# Nanobody mutants against a bacterial plasmid stabilization protein

Target, a plasmid stabilization protein from bacteria: MLSLDLTKDACKFWRSLDSKQYKQISNKILSLLEDPAPSDLKALQGNDQNFFRVDVGEFRIIYRIEASTLKLALIGRRNDDTVYKQFKRKY

Starting nanobody, numbered sequentially along the chain: EVQLVESGGGLVQAGGSLRLSCAASGFILSLNSATWYRQAPGKEREWVAAINSSGGTFYADSVKGRFTISRDNSKNTVYLQMNSLKPEDTAVYYCNVSPRTSSGEKQPYWGQGTQVTVSS

A model of the two together, with the target as the first chain:
């Protein structure tokens, strides 16, 4: 099982969700720590850094893996282009 | 019944190459994600690379550009081509899969591991 490292922005978004959405995201994160390459995993396009993305319901999780740590960079709504613009500005 | 057998490890000089194999029996490998992990003495097990059931390939930062994971479905085998090897790549390499049982639960299986030693 991988260790988890969260950005402040990812943590804030996760905490802002209602209880159902919070549980949905939590369950997905736990499953990624055990198996970080699920069948729907994709490489993030238009980025020269080694980030991955998965979707969970209406949300998207963006992360990378370094050694034994899953570094979760962003959680956002999958259809929100501002999520990608903010991500590219920071990374 | 389910078995994973790694092979292809050995001693190689820095800058060299090795190809690891993970032969699977008792399930269809291509329906599952397959993952290579490695563990050096005194260190935590590290995630190295994965190939998912859709054929996507994914790499840890430390190996991207040097290692290539692939699968041969006709041989039910996953490979890890390791190029430009460095002493820090020295570890026991394990393959891991978690096929679903008849009850629908995922059951993790690990190979025995194959030693890779990279001399400077």
């Amino acid at each position: 099982m991988l260790s988890l490292d969260l950005t402040k922005d990812a943590c804030k978004f996760w905490r802002s969700l209602d209880s159902k959405q919070y549980k949905q995201i939590s369950n997905k994160i736990l499953s990624l720590l055990e198996d970080p390459a699920p069948s729907d995993l994709k490489a993030l396009q238009g980025n020269d850094q080694n980030f991955f993305r998965v979707d969970v319901g209406e949300f998207r999780i963006i992360y990378r893996i370094e050694a034994s740590t899953l570094k979760l960079a962003l959680i956002g709504r999958r259809n929100d282009d501002t999520v990608y613009k903010q991500f590219k500005r920071k990374y | 019944e389910v078995q994973l057998v790694e092979s292809g490890g050995g001693l190689v000089q820095a800058g060299g190459s090795l190809r690891l194999s993970c032969a699977a029996s008792g399930f269809i490998l291509s329906l599952n994600s397959a993952t290579w992990y490695r563990q050096a003495p005194g260190k935590e097990r590290e995630w190295v690379a994965a190939i998912n059931s859709s054929g996507g390939t994914f790499y840890a930062d430390s190996v991207k550009g040097r290692f290539t994971i692939s699968r041969d479905n006709s041989k039910n085998t996953v490979y890890l081509q390791m190029n430009s090897l460095k002493p820090e790549d020295t570890a026991v390499y394990y393959c891991n899969v978690s096929p679903r049982t008849s009850s629908g639960e995922k059951q993790p299986y690990w190979g025995q591991g194959t030693q890779v030693t990279v001399s400077s």

All structures, and all gains, losses and ties in binding, are computed rather than measured.

## S33Y and F58Y

The predicted effect of S33Y with F58Y is, in short, far worse binding than for the starting design, which is the initial running best. In that design, CDR1 Ser33 hydrogen-bonds to the backbone of target Ala37, and CDR2 Phe58 packs against target Leu41, Lys42 and Phe52. The mutant has no reliable docked structure, so neither change can be singled out.

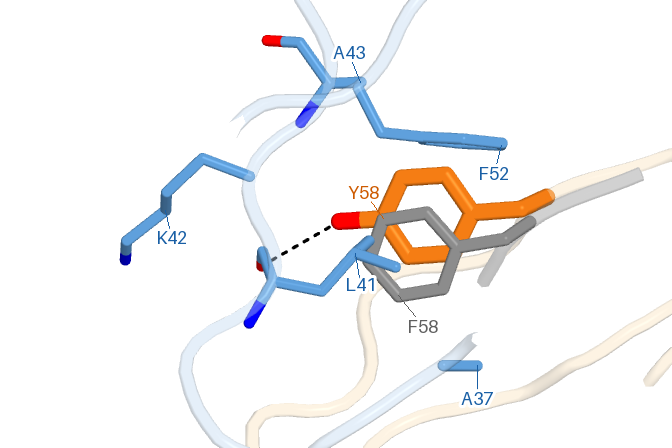
F58Y near target Ala37, Leu41, Lys42, Ala43 and Phe52, with the old side chain gray, the new one orange and target residues blue. Only one of the repeated predictions is pictured each time, with dashes for its possible hydrogen bonds; the text follows the consensus of the predictions, so the two can differ.

## N52Y and S54E

For the N52Y and S54E mutant, we expect much weaker binding than the running best's. In CDR2, Asn52 hydrogen-bonds to the target backbone at Pro38 and Ser39, and Ser54 does so at Ser39. Larger side chains may not fit so close to the main chain, though the mutant's placement is too uncertain to tell.

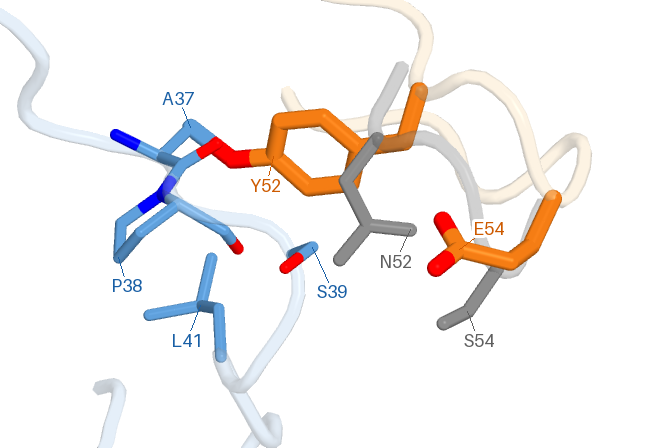
N52Y and S54E near target Ala37, Pro38, Ser39 and Leu41.

## S33G and F58S

Together, S33G and F58S are predicted to underperform the running best by a wide margin. They remove the hydroxyl that reaches target Ala37 and the ring that lies against target Leu41, Lys42 and Phe52. No dependable complex emerges, plausibly because too little remains to hold this patch.

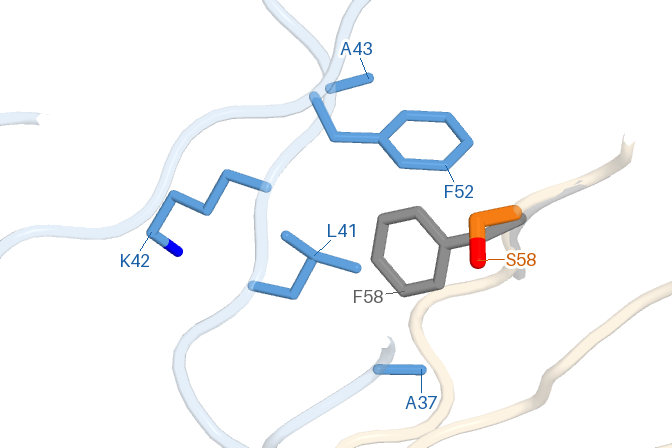
F58S, laid onto the earlier design's pose, near target Ala37, Leu41, Lys42, Ala43 and Phe52.

## P99L

With P99L, the modelled interface binds about as well as the running best's. Neither proline nor leucine at this CDR3 position makes a lasting target contact. Binder Asn52 gains packing against target Pro38 without evident benefit, and the change is not kept.

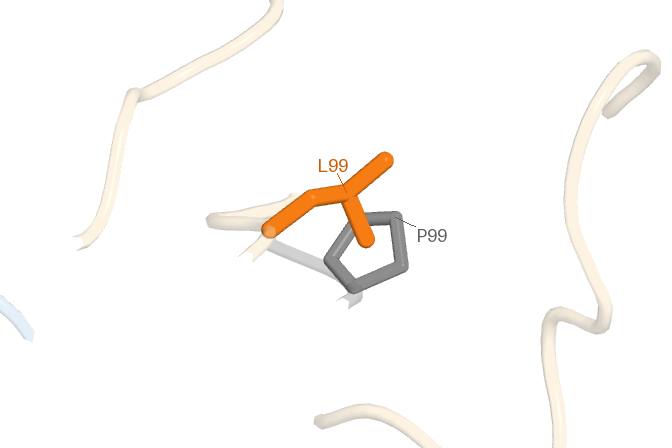
P99L, with no target residue close enough to draw.

## S53V and Y59I

The computed effect of S53V with Y59I on binding is strongly unfavorable. Both lie in CDR2, where Ser53 grazes target Ser39 and the Tyr59 backbone hydrogen-bonds to target Asn50. The new β-branched residues might distort the loop, but there is no trustworthy complex to confirm this.

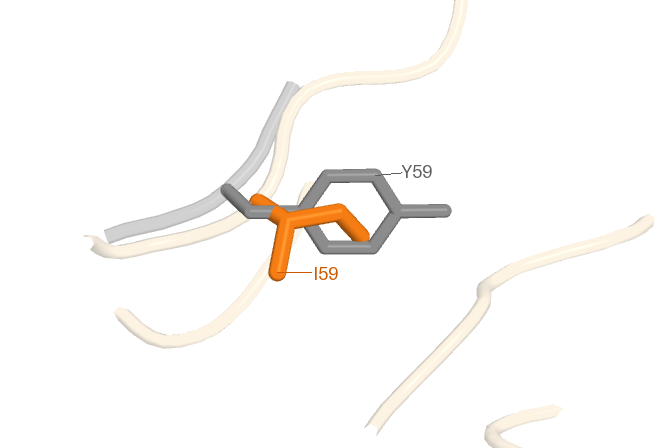
Y59I, with no target residue close enough to draw.

## S54I

The complex bearing S54I is predicted to be looser than with the running best. Isoleucine cannot replace the serine's hydrogen bond to the backbone of target Ser39, and only brushes that residue. Framework Lys64 also loses its hydrogen bond and packing with target Asn50, so the cost may extend beyond the changed site.

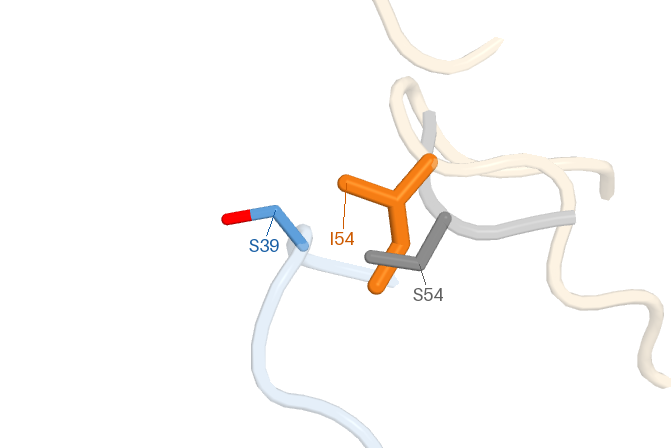
S54I beside target Ser39.

## S54F and F58E

In brief, the prediction for S54F with F58E is far worse. A bulky ring replaces the small hydrogen-bonding Ser54, and a carboxylate replaces the ring facing target Leu41 and Phe52. Burying charge there is probably costly, although the mutant cannot be placed with confidence.

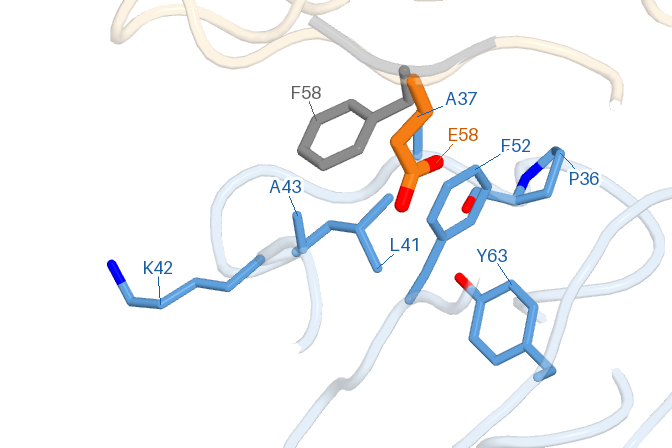
F58E, laid onto the earlier design's pose, near target Pro36, Ala37, Leu41, Lys42, Ala43, Phe52 and Tyr63.

## A50I and Y59L

We expect the A50I and Y59L mutant to bind much more weakly than the running best. Binder Ala50, in CDR2, lightly touches target Ala37 and may have no room to grow, while Y59L alters the residue whose backbone meets target Asn50. No credible binding mode is found.

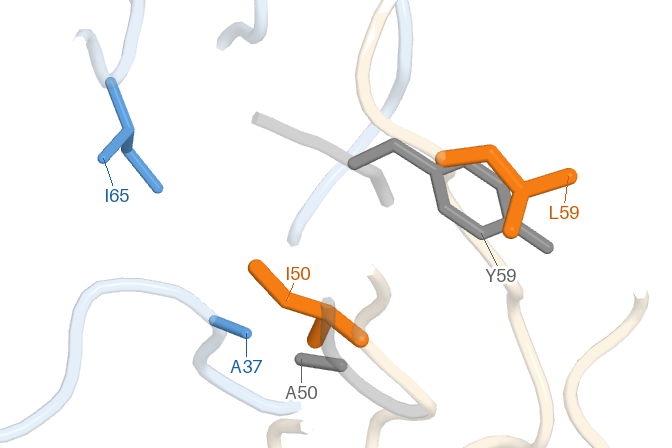
A50I and Y59L near target Ala37 and Ile65.

## S54N and F58W

S54N with F58W is predicted to fall far short of the running best. Position 54 stays polar and position 58 aromatic, yet the mutant has no well-defined position on the target. Size may therefore matter as well as chemical class at one or both sites.

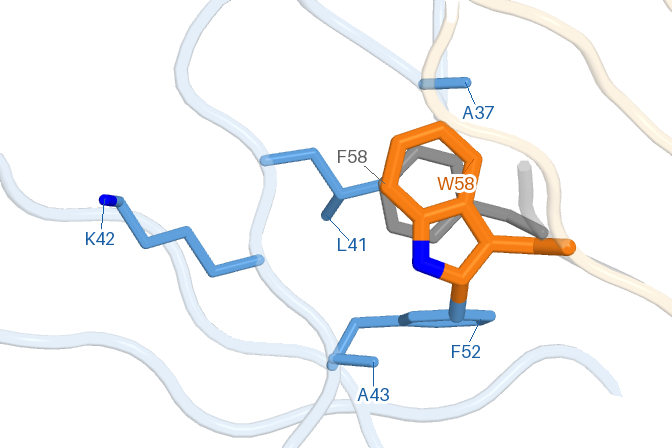
F58W near target Ala37, Leu41, Lys42, Ala43 and Phe52.

## S98K and E105R

With S98K and E105R, the modelled interface binds better, and this mutant becomes the running best. Neither original CDR3 residue holds a steady target contact. Lys98 now forms a salt bridge with target Glu34 and packs against target Asp35, while Arg105 stays unengaged and binder Lys106 loses its salt bridge to Asp35. Both changes make the loop more positive, which plausibly suits this acidic patch, but their contributions are not separated.

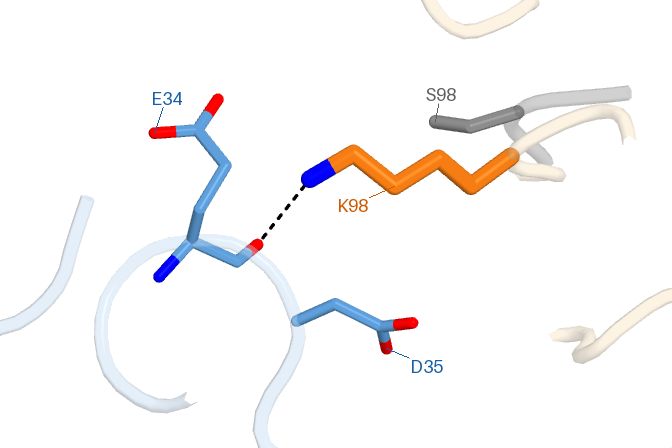
S98K beside target Glu34 and Asp35.

## S53P and P99L

The computed effect of S53P with P99L is favorable, and both are carried forward. Pro53 packs against target Ser39, which serine only grazed, while Leu99 remains out of steady contact. P99L was neutral in the earlier background, hinting that Pro53 helps, perhaps by stiffening CDR2. The gain comes despite the loss of binder Ser54's hydrogen bond to Ser39 and binder Lys98's salt bridge to target Glu34.

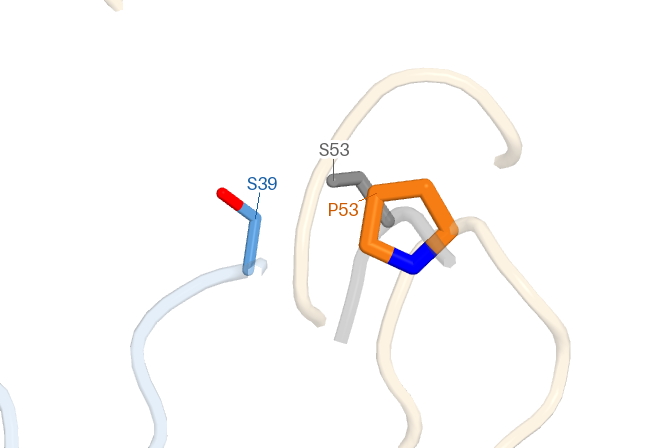
S53P beside target Ser39.

## Y59R

The complex bearing Y59R is predicted to be looser than with the running best. The backbone hydrogen bond to target Asn50 survives, and binder Lys64 gains one to the backbone of target Asp48. These contacts do not explain the decline.

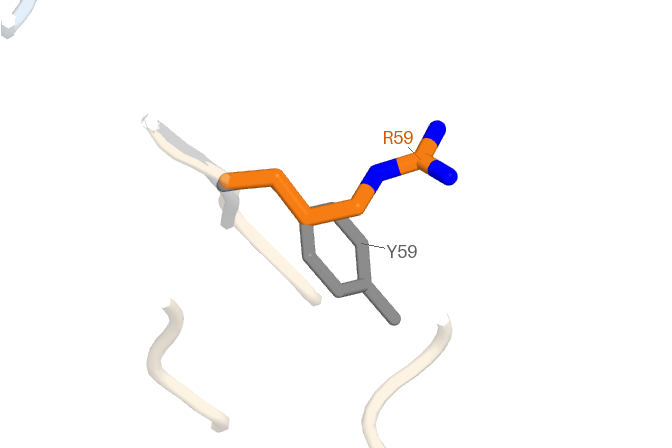
Y59R, with no target residue close enough to draw.

## F58Y

Put simply, F58Y alone is predicted to be far worse than the running best. Tyrosine keeps the packing against target Leu41, Lys42, Ala43 and Phe52 and adds a hydrogen bond to the Leu41 backbone, while binder Lys64 regains its bond to target Asn50. However, framework Trp47 loses its backbone hydrogen bond with target Ala67. Accommodating the hydroxyl may shift the binder at the expense of other contacts.

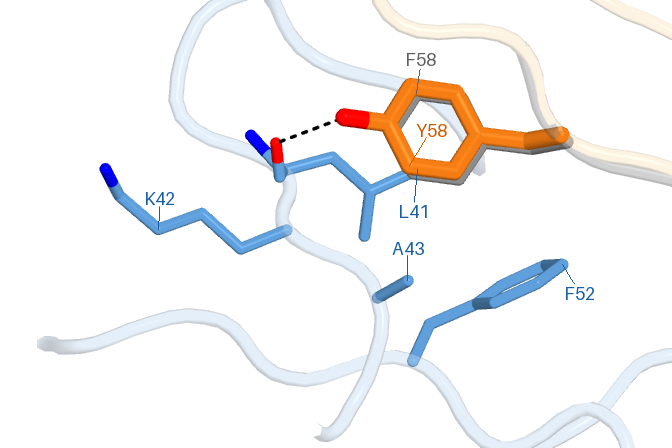
F58Y against target Leu41, Lys42, Ala43 and Phe52.

## S33G and K106H

For S33G with K106H, we expect much weaker binding than the running best's. Gly33 loses the hydrogen bond to target Ala37, and His106 loses the salt bridge to target Asp35, which Lys106 has recovered in the running best. Hydrogen bonds from binder Glu44, Trp47 and Asn52 to target Ser68, Ala67 and Leu41, respectively, also disappear, suggesting a general loosening.

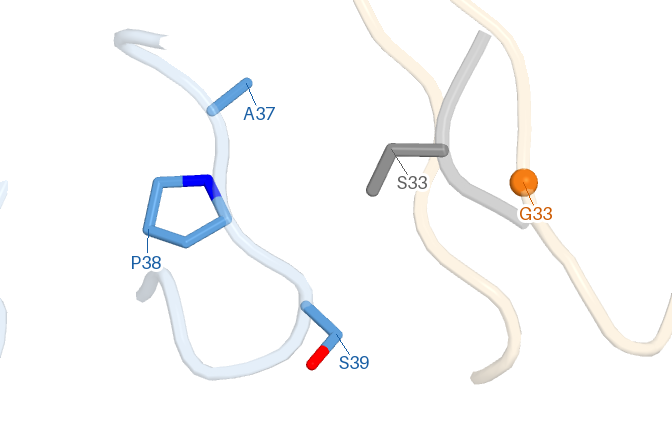
S33G near target Ala37, Pro38 and Ser39.

## F58Y and Y59F

F58Y with Y59F is predicted to underperform the running best. Tyr58 again hydrogen-bonds to the backbone of target Leu41 but no longer packs against target Ala43, and Phe59 keeps the backbone bond to target Asn50. Binder Asn52 loses its own bond to Leu41, so the added hydroxyl may merely trade one polar contact for another.

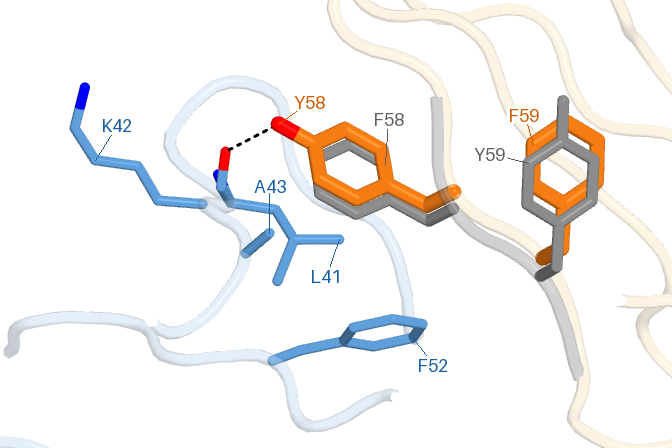
F58Y and Y59F near target Leu41, Lys42, Ala43 and Phe52.

## N52V

With N52V, the modelled interface binds better, and the mutant becomes the running best. Valine gives up the hydrogen bond to the backbone of target Leu41 and rests lightly against target Ala37, Pro38, Ser39 and Leu41. A compact nonpolar group may be cheaper to bury here than an amide, though such faint contacts leave the reason uncertain.

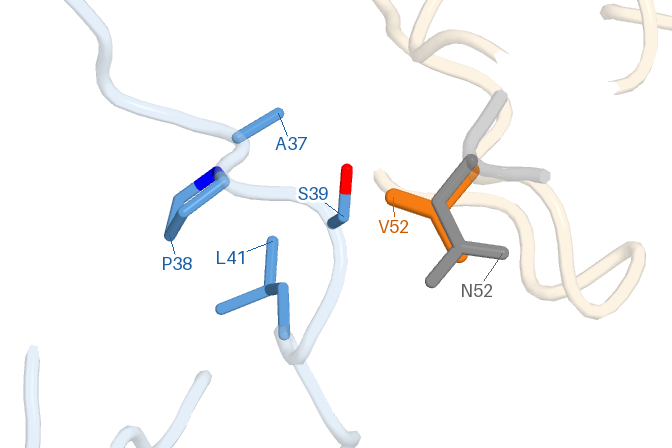
N52V near target Ala37, Pro38, Ser39 and Leu41.

## P53N

The computed effect of P53N on binding is unfavorable. Asparagine only skims target Ser39, where proline packs, and new packing of binder Val52 against target Ala37 does not compensate. This supports a role for proline's ring, through contact, rigidity or both.

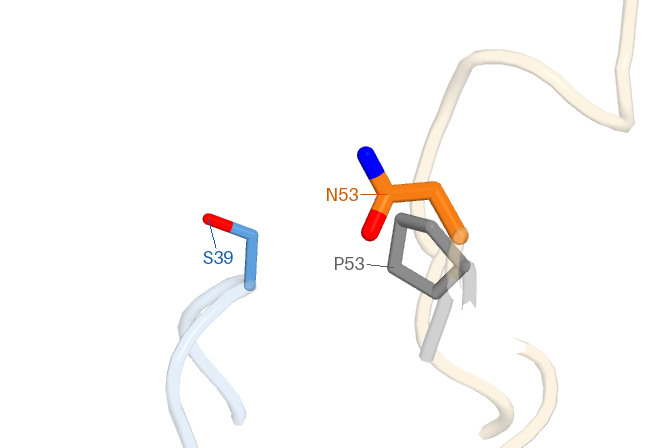
P53N beside target Ser39.

## S33G and F58I

The complex bearing S33G and F58I is predicted to be far looser than with the running best. Glycine cannot supply the side-chain hydrogen bond to target Ala37, and isoleucine lacks the flat face that Phe58 presents to the patch around target Leu41 and Phe52. The mutant has no convincing docked arrangement.

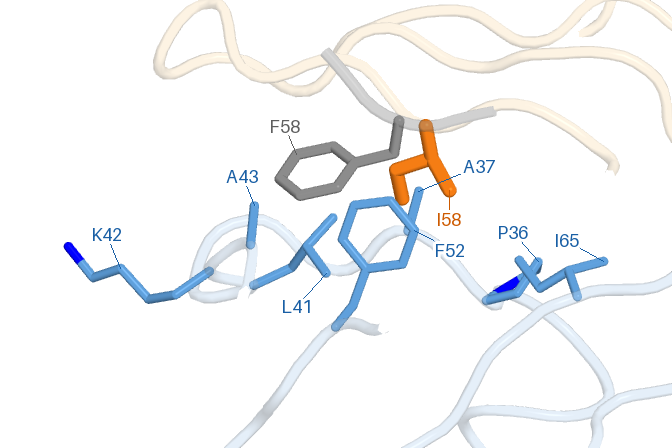
F58I near target Pro36, Ala37, Leu41, Lys42, Ala43, Phe52 and Ile65.

## The final design and the target's preferences

The overall best design carries N52V, S53P, S98K, P99L and E105R. It is predicted to bind far better than the start, through a confidently modelled interface.

Final nanobody: EVQLVESGGGLVQAGGSLRLSCAASGFILSLNSATWYRQAPGKEREWVAAIVPSGGTFYADSVKGRFTISRDNSKNTVYLQMNSLKPEDTAVYYCNVKLRTSSGRKQPYWGQGTQVTVSS

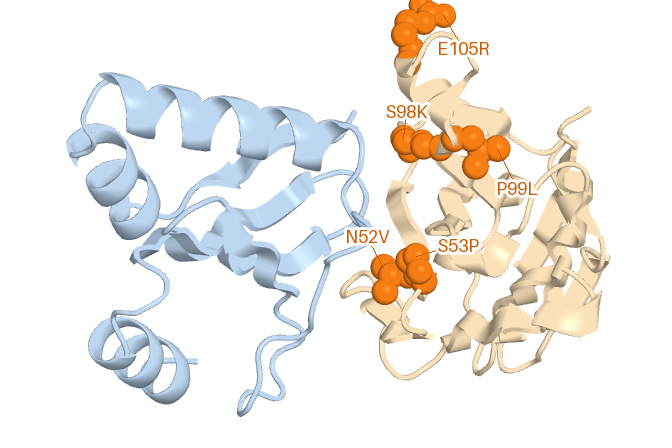
The whole final complex, with the target pale blue, the binder pale orange and side chains that differ from the start as orange spheres.

The framework, left unchanged throughout, supplies much of the modelled interface. Binder Trp47 packs against target Pro36, Phe52 and Ile65 and pairs backbones with target Ala67. Binder Glu44 and Glu46 meet target Ser68 and Ala67, respectively, and binder Lys64 rests on target Asn50. Binder Asp61 hydrogen-bonds to target Asn50 and Ile65 and forms a salt bridge with target Arg64, despite the nearby like charge of target Glu66.

In CDR2, the predictions favor phenylalanine at 58 against target Leu41, Lys42, Ala43 and Phe52, with compact Val52 and rigid Pro53 beside the target's Ala37–Ser39 loop. They also favor keeping binder Ser33, Ser54 and Tyr59, although position 33 is never changed alone. In CDR3, they favor positive charge near target Glu34 and Asp35, where Lys98 packs and Lys106 forms a salt bridge.

The predictions argue against bulky residues at binder positions 52 and 54 and against replacing Phe58, even with tyrosine. An added hydrogen bond is no guarantee of improvement: F58Y gains one and is predicted to bind far worse, whereas N52V gives one up and is predicted to bind better.